Antibody variants against an SRPBCC domain-containing protein

The target is an SRPBCC domain-containing protein from Halobacteria: MRTIRTAVEIDASPSAVWDVLTDFSSYPAWNPHVPHASGDLRVGEAVDIVVRREGGKDRSMTVTITALEPERRLEWVGKLLSPRLFEGRHTLELEPLGEERTRLVNREELSGVFARFATTDEPERDYEAMNRALKTRVERAPSIA

The starting antibody Fv, numbered sequentially along each chain, is: VH: QVQLQESGPGLVKPSETLSLTCTVSGFSDTNFGLHWVRQAPGKGLEWLGVIFDSGVHQYNTPFTSRLTISVDTSKNQFSLKLSSVTAADTAVYYCARGDLVVFYHWGQGTLVTVSS VL: EIVLTQSPDFQSVTPKEKVTITCRASDSVAEFLHWYQQKPDQSPKLLIKHEDDPESGIPSRFSGSGSGTDFTLTINSLEAEDAATYYCQQISTDTITFGQGTKLEIK

Structure prediction before any mutation:
């Protein structure tokens, strides 16, 4: 098993961060790592995503939503053939640091025989780009009207 | 320089077990898997399953009740057993070495005929 | 299960022609669409991996393209030795499947 864990602190409430994370229709406008996501955002439902890696091609995947805990945790899982061969679990967790400050933990757990071959030499770069883009998007969003 | 060679009986009677061996020579990455693929005469390719030298394996769903794939790492040999065969199992059987997703090296194939 | 449908099933071709073979998936396929060539009485041979990445030693006249559900293998200037059956192959969440094949014959 291999775990990739990145984090960022965002000067916004967990609610503000959550609203951006759960708005799949806006992903093409801000998300450099997941430029597309579509489907029913509900635990147990399949969602089609596109994954972009630095220096690589966009890749379409179907994943299952495994957690949707408001303002706290969004998680999805993809596999190839079986979890014992390859499984990727991507988790976005929000930790409040104050009313207007949130830590995002962005982690991916890769398991199965092929987990080692699913990543580049510096896999954190793609997740860090996503983190920075989310921070910019949320902090630049208009205040509540 | 990876080479794969299938071997086993070319004729099997209905209801019996088809048994094949794939011998791998030449070295590549130890994390590659051994796949079995078959091709009925005049038909396309059909994936049967994969096994890794760790023993981790996966079978194509229609074959889960009849298929056993195994490895003997001391001999660099992989085995396929398909039980309760019928004429529909007549095919050329290939072993192929690849990763999870791509089949880089293929054996020559061996025809197995299921007939009385 | 994802079904791969190739087009055409069969084509009679003339040397030097540009040939296009399509593979359509019944649902979106991730980075895992590959092409194989099988000449008469031979084993399949990997041509193109990951949609558009030619395997080492493959002539430059072969190229691949596509994404999502629609993929293409192109032979830009057909040679007589390219008479073969071509298969696309994918891996999905549950299984590995091949297209039904496209047979090219020389006129």
């Amino acid at each position: 098993m291999r775990t990739i864990r990145t984090a960022v602190e965002i000067d916004a409430s967990p609610s503000a961060v959550w609203d951006v994370l759960t708005d799949f229709s806006s992903y093409p406008a801000w998300n450099p790592h997941v430029p597309h996501a579509s489907g029913d955002l509900r635990v147990g439902e399949a969602v089609d995503i596109v994954v972009r890696r630095e220096g690589g091609k966009d890749r379409s995947m179907t994943v299952t939503i495994t957690a949707l805990e408001p303002e706290r945790r969004l998680e999805w899982v993809g596999k190839l053939l079986s979890p014992r061969l390859f499984e990727g679990r991507h988790t976005l967790e929000l930790e409040p640091l104050g009313e207007e400050r949130t830590r995002l933990v962005n982690r991916e757990e890769l398991s199965g025989v092929f987990a080692r071959f699913a990543t580049t030499d510096e896999p954190e770069r793609d997740y860090e780009a996503m983190n920075r883009a989310l921070k910019t998007r949320v902090e630049r969003a208009p205040s509540i009207a | 320089q990876v080479q794969l060679q299938e071997s086993g009986p070319g004729l099997v009677k209905p209801s019996e077990t088809l048994s094949l061996t794939c011998t791998v020579s030449g070295f590549s990455d130890t994390n590659f898997g051994l796949h079995w693929v078959r091709q009925a005469p005049g038909k396309g390719l059909e994936w049967l399953g994969v096994i890794f030298d760790s023993g981790v394996h996966q079978y194509n769903t229609p074959f889960t009740s009849r298929l056993t794939i195994s490895v003997d790492t001391s001999k660099n040999q992989f085995s396929l057993k398909l039980s309760s065969v019928t004429a529909a199992d007549t095919a050329v059987y290939y072993c192929a070495r690849g990763d999870l997703v791509v089949f880089y090296h293929w054996g020559q194939g061996t025809l197995v005929t299921v007939s009385s | 299960e994802i079904v791969l449908t190739q087009s055409p099933d069969f084509q009679s071709v003339t040397p030097k022609e540009k040939v296009t073979i399509t593979c359509r998936a019944s649902d979106s396929v991730a980075e895992f669409l590959h092409w194989y060539q099988q000449k008469p009485d031979q084993s399949p041979k990997l041509l193109i991996k990951h949609e558009d990445d030619p395997e080492s030693g493959i002539p430059s006249r072969f190229s691949g393209s596509g994404s999502g559900t629609d993929f293409t293998l192109t032979i830009n200037s057909l040679e007589a030795e390219d008479a073969a059956t071509y298969y696309c192959q994918q891996i999905s969440t549950d299984t590995i499947t091949f297209g039904q094949g496209t047979k090219l014959e020389i006129k």

All structures and outcomes here are computed predictions, plausible but untested by measurement.

Is there any binding penalty from VH Asp99Phe, which replaces an acid lying against the target's Phe114? None is predicted, and no bonus either, so the starting design remains the template, the best so far. The new ring and VH Leu100 both meet target Phe117, but that leucine leaves target Leu80 and Leu85. The hydrophobic gains and losses may simply cancel.

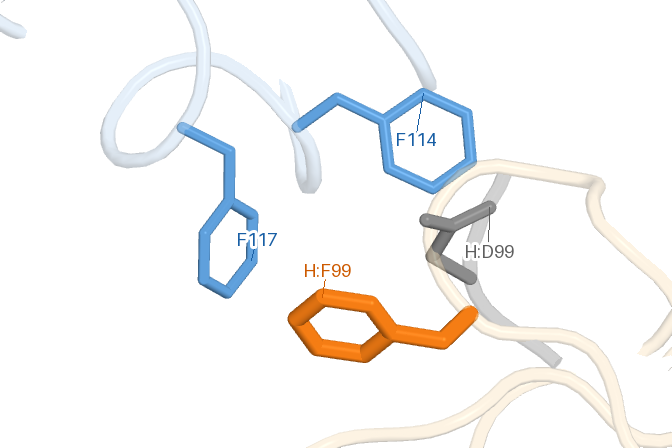
VH Asp99Phe, with the old side chain gray, the new one orange, and target Phe114 and Phe117 blue. Dashes in these pictures mark polar contacts in a single prediction; the text follows the consensus of the predictions, so the two can differ.

VL Glu51 forms salt bridges with target Lys57 and Arg59, and VL Thr93 shares a backbone hydrogen bond with target Leu81. Would you keep the VL Glu51Tyr/Thr93Ser variant or drop it? Keep it; predicted binding improves, and it becomes the template. The tyrosine rests against Lys57, while the serine retains the Leu81 bond and adds packing and a backbone hydrogen bond with target Lys79. VH Gln58 also gains a hydrogen bond to target Ser82. The gains apparently outweigh the lost salt bridges, though neither mutation can be credited alone.

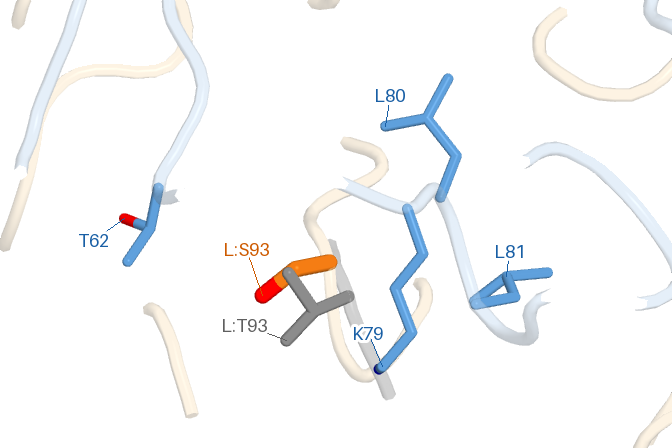
VL Thr93Ser with target Thr62, Lys79, Leu80 and Leu81.

Would you expect VL Tyr51Ala, which removes the ring lying on target Lys57, to help the antibody engage? No, it should hinder engagement, so the tyrosine stays. The variant cannot be placed reliably on the target, but it may be that this position needs more bulk than a methyl group.

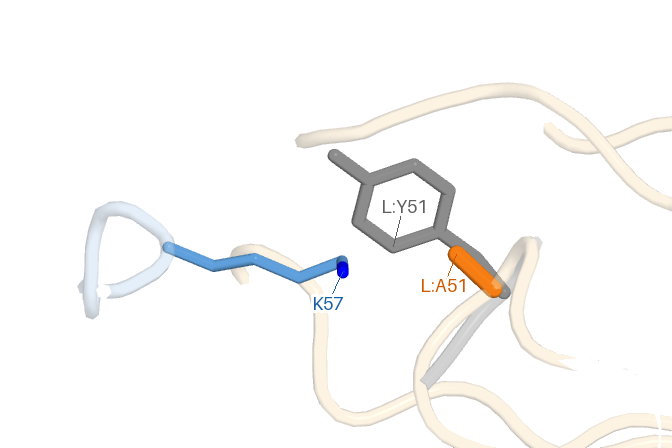
VL Tyr51Ala laid onto the template's pose, beside target Lys57.

VL Ser92 also makes a backbone hydrogen bond with target Leu81. Any penalty from VL Ser92Phe? Yes, a large one in the prediction, and the template stands. No dependable bound arrangement emerges. Although the bond belongs to the backbone, a bulky side chain could keep the loop from coming close enough to form it.

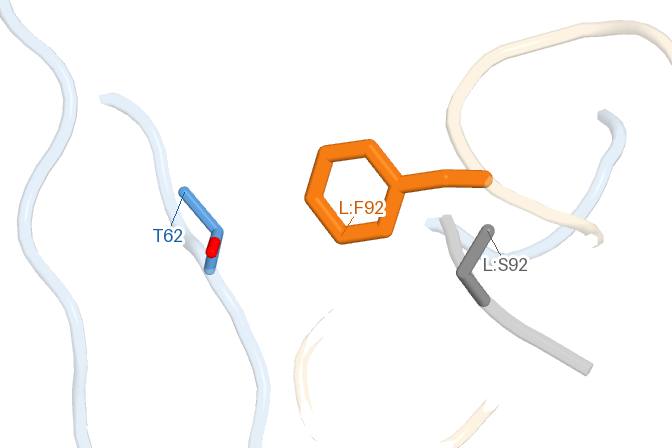
VL Ser92Phe near target Thr62.

Would you keep or drop VL Asp94Glu, which lengthens an acid paired with target Lys79? Either way; modelled binding hardly shifts, and the template keeps its aspartate. Glutamate only grazes target Lys79 and Leu81. VH Gln58 also loses its bond to target Ser82, and VL Glu31 its salt bridge to target Arg53, suggesting that these polar links contribute little.

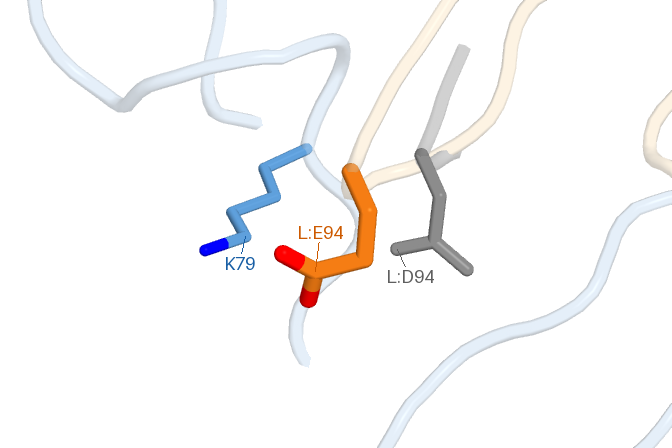
VL Asp94Glu beside target Lys79.

VL Ile96 sits against target Leu81. Should VL Ile96Tyr help engagement? No, it is predicted to hinder it severely, so isoleucine remains. The variant's position on the target is uncertain. A longer, rigid side chain with a polar tip probably fits poorly around Leu81.

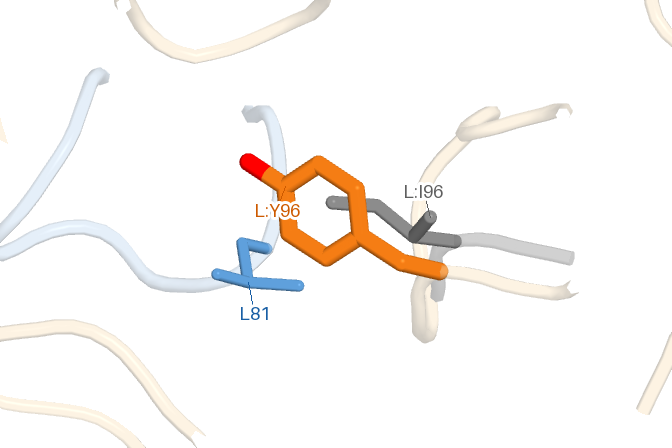
VL Ile96Tyr beside target Leu81.

VH Gly33 has no lasting contact with the target. Does VH Gly33Phe carry a binding penalty? None; it brings a large predicted bonus and gives us a new template. The ring reaches target Leu85, Val113 and Phe114, probably filling vacant space over this hydrophobic patch. Nearby, VH Asn31 gains a hydrogen bond to target Arg116, VH Phe52 leaves Leu85, and VH Gln58 trades its bond to target Ser82 for contact with Leu81.

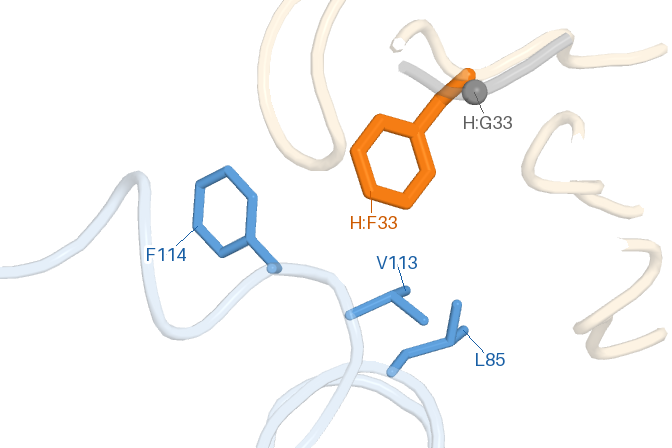
VH Gly33Phe with target Leu85, Val113 and Phe114.

VH Val50 just brushes target Leu81 and Leu85. Is VH Val50Ile one to keep or drop? Drop it; computed binding suffers badly. There is no trustworthy structure to inspect, but even one added carbon may crowd this spot. A light contact need not mean spare room.

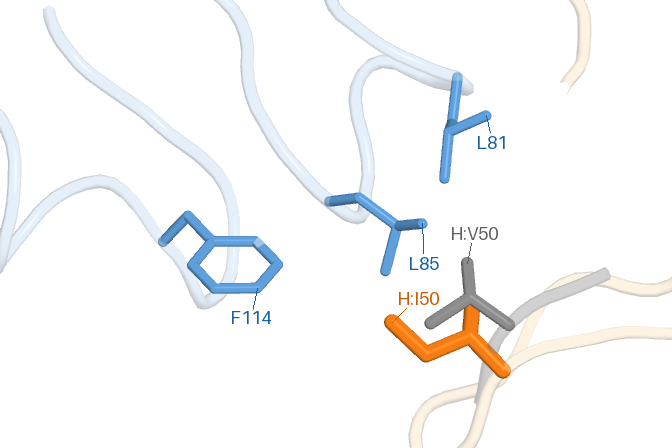
VH Val50Ile with target Leu81, Leu85 and Phe114.

Would you expect help from VH Phe33Tyr, which adds a hydroxyl to the ring touching target Leu85, Val113 and Phe114? No, it should greatly hinder engagement, and phenylalanine stays. The prediction settles on no clear complex. Plausibly the hydroxyl lacks either room or a hydrogen-bonding partner among these nonpolar side chains.

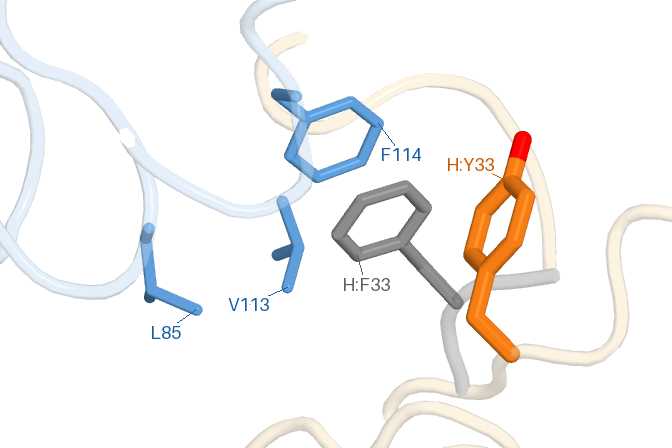
VH Phe33Tyr with target Leu85, Val113 and Phe114.

Any penalty from VH Phe33Leu, which offers that same patch a smaller hydrophobic residue? Yes, a heavy predicted penalty, so the template is unchanged. Leucine makes no consistent contact, and VH Asn31, Val56 and Gln58 lose their respective links to target Arg116, Leu85 and Leu81. Taken with glycine and tyrosine, this suggests that the site needs both the reach of a ring and a nonpolar tip.

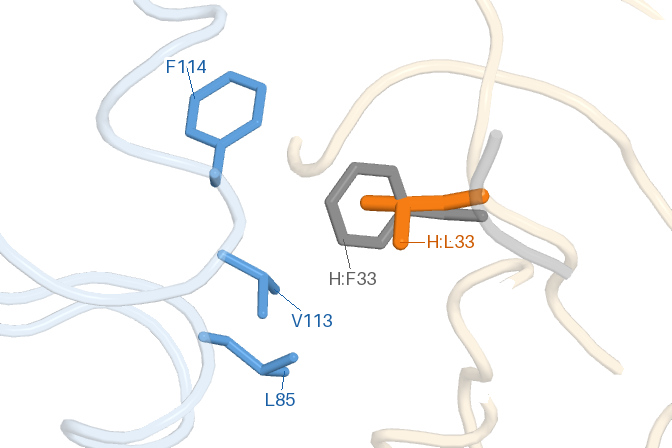
VH Phe33Leu with target Leu85, Val113 and Phe114.

VL Pro54 makes no regular contact with the target. Would you keep VL Pro54Leu or drop it? Either would do; predicted binding is about the same, and proline is retained. Leucine also stays clear of the target. Its neighbor VL Asp53 gains a salt bridge to target Lys57, perhaps too exposed to water to matter.

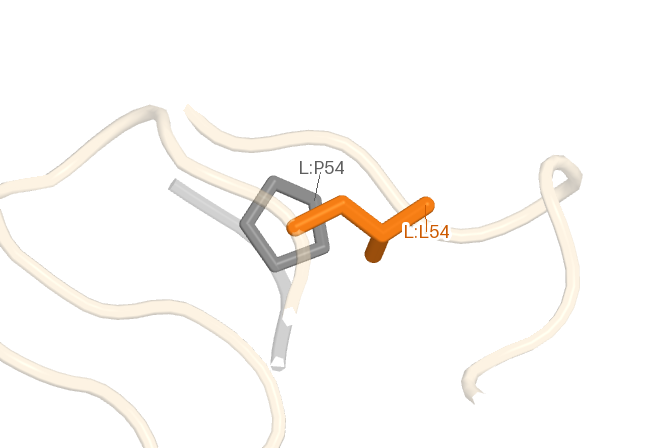
VL Pro54Leu, with no target residue near enough to draw.

VL Asp27 lies close to target Asp48. Would you expect VL Asp27Ser to help the antibody engage? Yes, it should help, and this variant becomes the template. Serine forms no persistent contact of its own, so the likely benefit is relief of the repulsion between two negative charges.

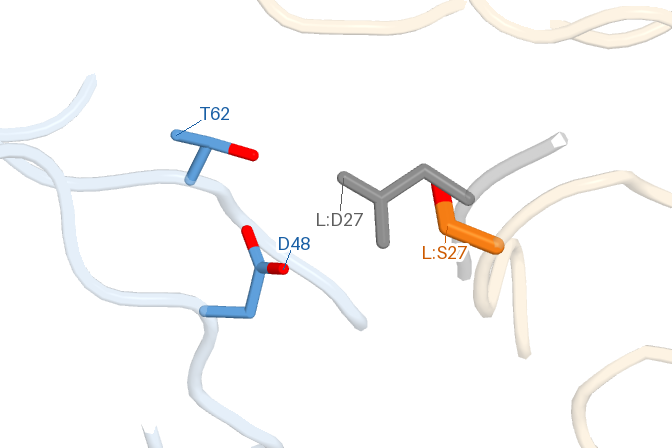
VL Asp27Ser with target Asp48 and Thr62.

Is there a cost to VL Tyr51Phe, which takes the hydroxyl off the ring resting on target Lys57? None; predicted binding improves, and the mutation joins the template. Phenylalanine has no stable contact, but another loop rearranges its partners. VL Ser28 switches its hydrogen bond from target Ser60 to Asp48, VL Ala30 moves from target Arg59 to Met61, and VL Glu31 gains a backbone hydrogen bond with Ser60. Since alanine fared worse here, a ring may help indirectly by supporting that loop, though the contacts do not show how.

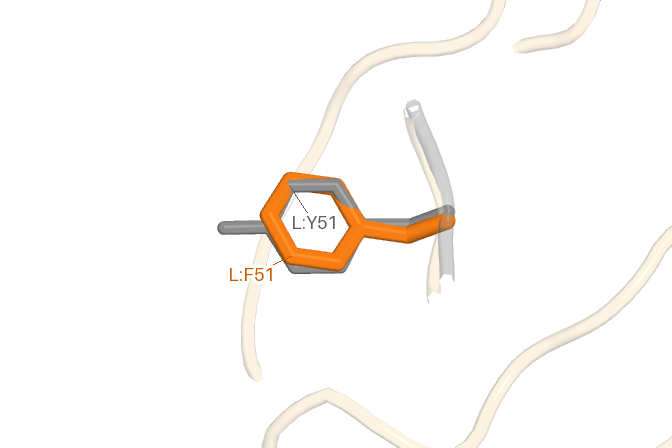
VL Tyr51Phe, with the earlier binder laid onto the new pose and no target residue near enough to draw.

VH Leu100 nestles against target Leu80, Leu85 and Phe114. Keep VH Leu100Ile, or drop it? Drop it; modelled binding suffers. Isoleucine touches the same residues, and VH Gln58 even regains its bond to target Ser82, so the contacts leave this result unexplained. Branching nearer the backbone may make the fit less comfortable.

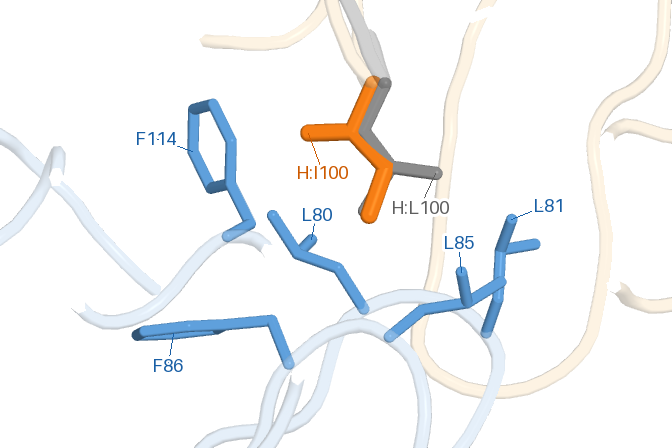
VH Leu100Ile with target Leu80, Leu81, Leu85, Phe86 and Phe114.

Would you expect VL Ser92Asp, at the serine whose backbone bonds to target Leu81, to aid engagement? No, it should hinder it greatly, and serine stays. The bound structure is too uncertain to read. Burying a charge near target Leu80 could be costly, and since phenylalanine also fared badly, limited space may be the common cause.

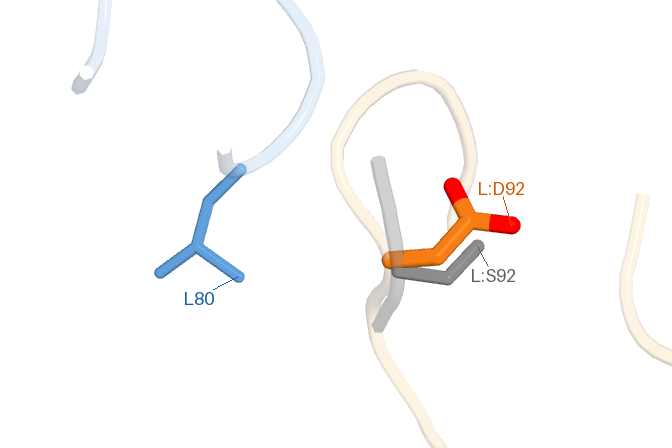
VL Ser92Asp laid onto the template's pose, beside target Leu80.

The best design overall carries VH Gly33Phe and VL Asp27Ser/Glu51Phe/Thr93Ser, and is predicted to bind far better than the start, with a confidently modelled interface. Its sequence is: VH: QVQLQESGPGLVKPSETLSLTCTVSGFSDTNFFLHWVRQAPGKGLEWLGVIFDSGVHQYNTPFTSRLTISVDTSKNQFSLKLSSVTAADTAVYYCARGDLVVFYHWGQGTLVTVSS VL: EIVLTQSPDFQSVTPKEKVTITCRASSSVAEFLHWYQQKPDQSPKLLIKHFDDPESGIPSRFSGSGSGTDFTLTINSLEAEDAATYYCQQISSDTITFGQGTKLEIK

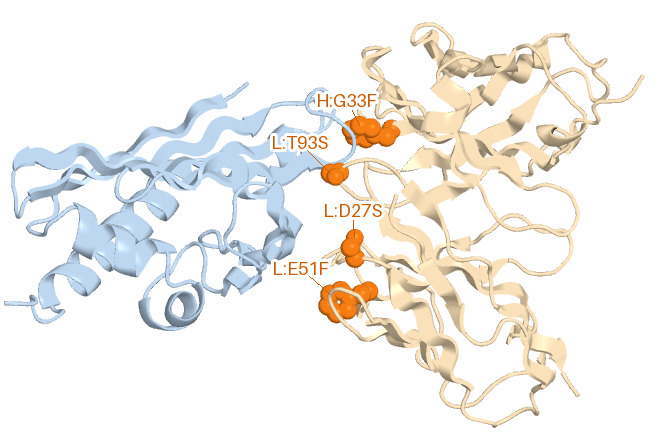
The final complex, with the target pale blue, the binder pale orange and the side chains that differ from the start as orange spheres.

So what does this target want from a binder? The predictions favor closely fitted nonpolar side chains over its Leu80, Leu81, Leu85, Val113 and Phe114. That means phenylalanine at VH 33, leucine at VH 100 and isoleucine at VL 96, supported by VH Trp47, Phe52 and Val56 and by VL Phe32 and Ile91. They also favor a small serine at VL 92, which joins VL Ser93 in bonding to the backbone of target Leu81. At the polar edge, where VL Ser28 and Glu31 meet target Asp48, Arg59 and Ser60, they prefer an uncharged serine at VL 27, along with phenylalanine at VL 51, although neither holds the target directly.

The predictions argue against an acid at VL 27, alanine at VL 51, bulk or negative charge at VL 92, and tyrosine at VL 96. Even close relatives are poor substitutes in the hydrophobic center, including tyrosine or leucine at VH 33 and isoleucine at VH 50 or VH 100. Exact shape there appears to matter more than the surrounding salt bridges.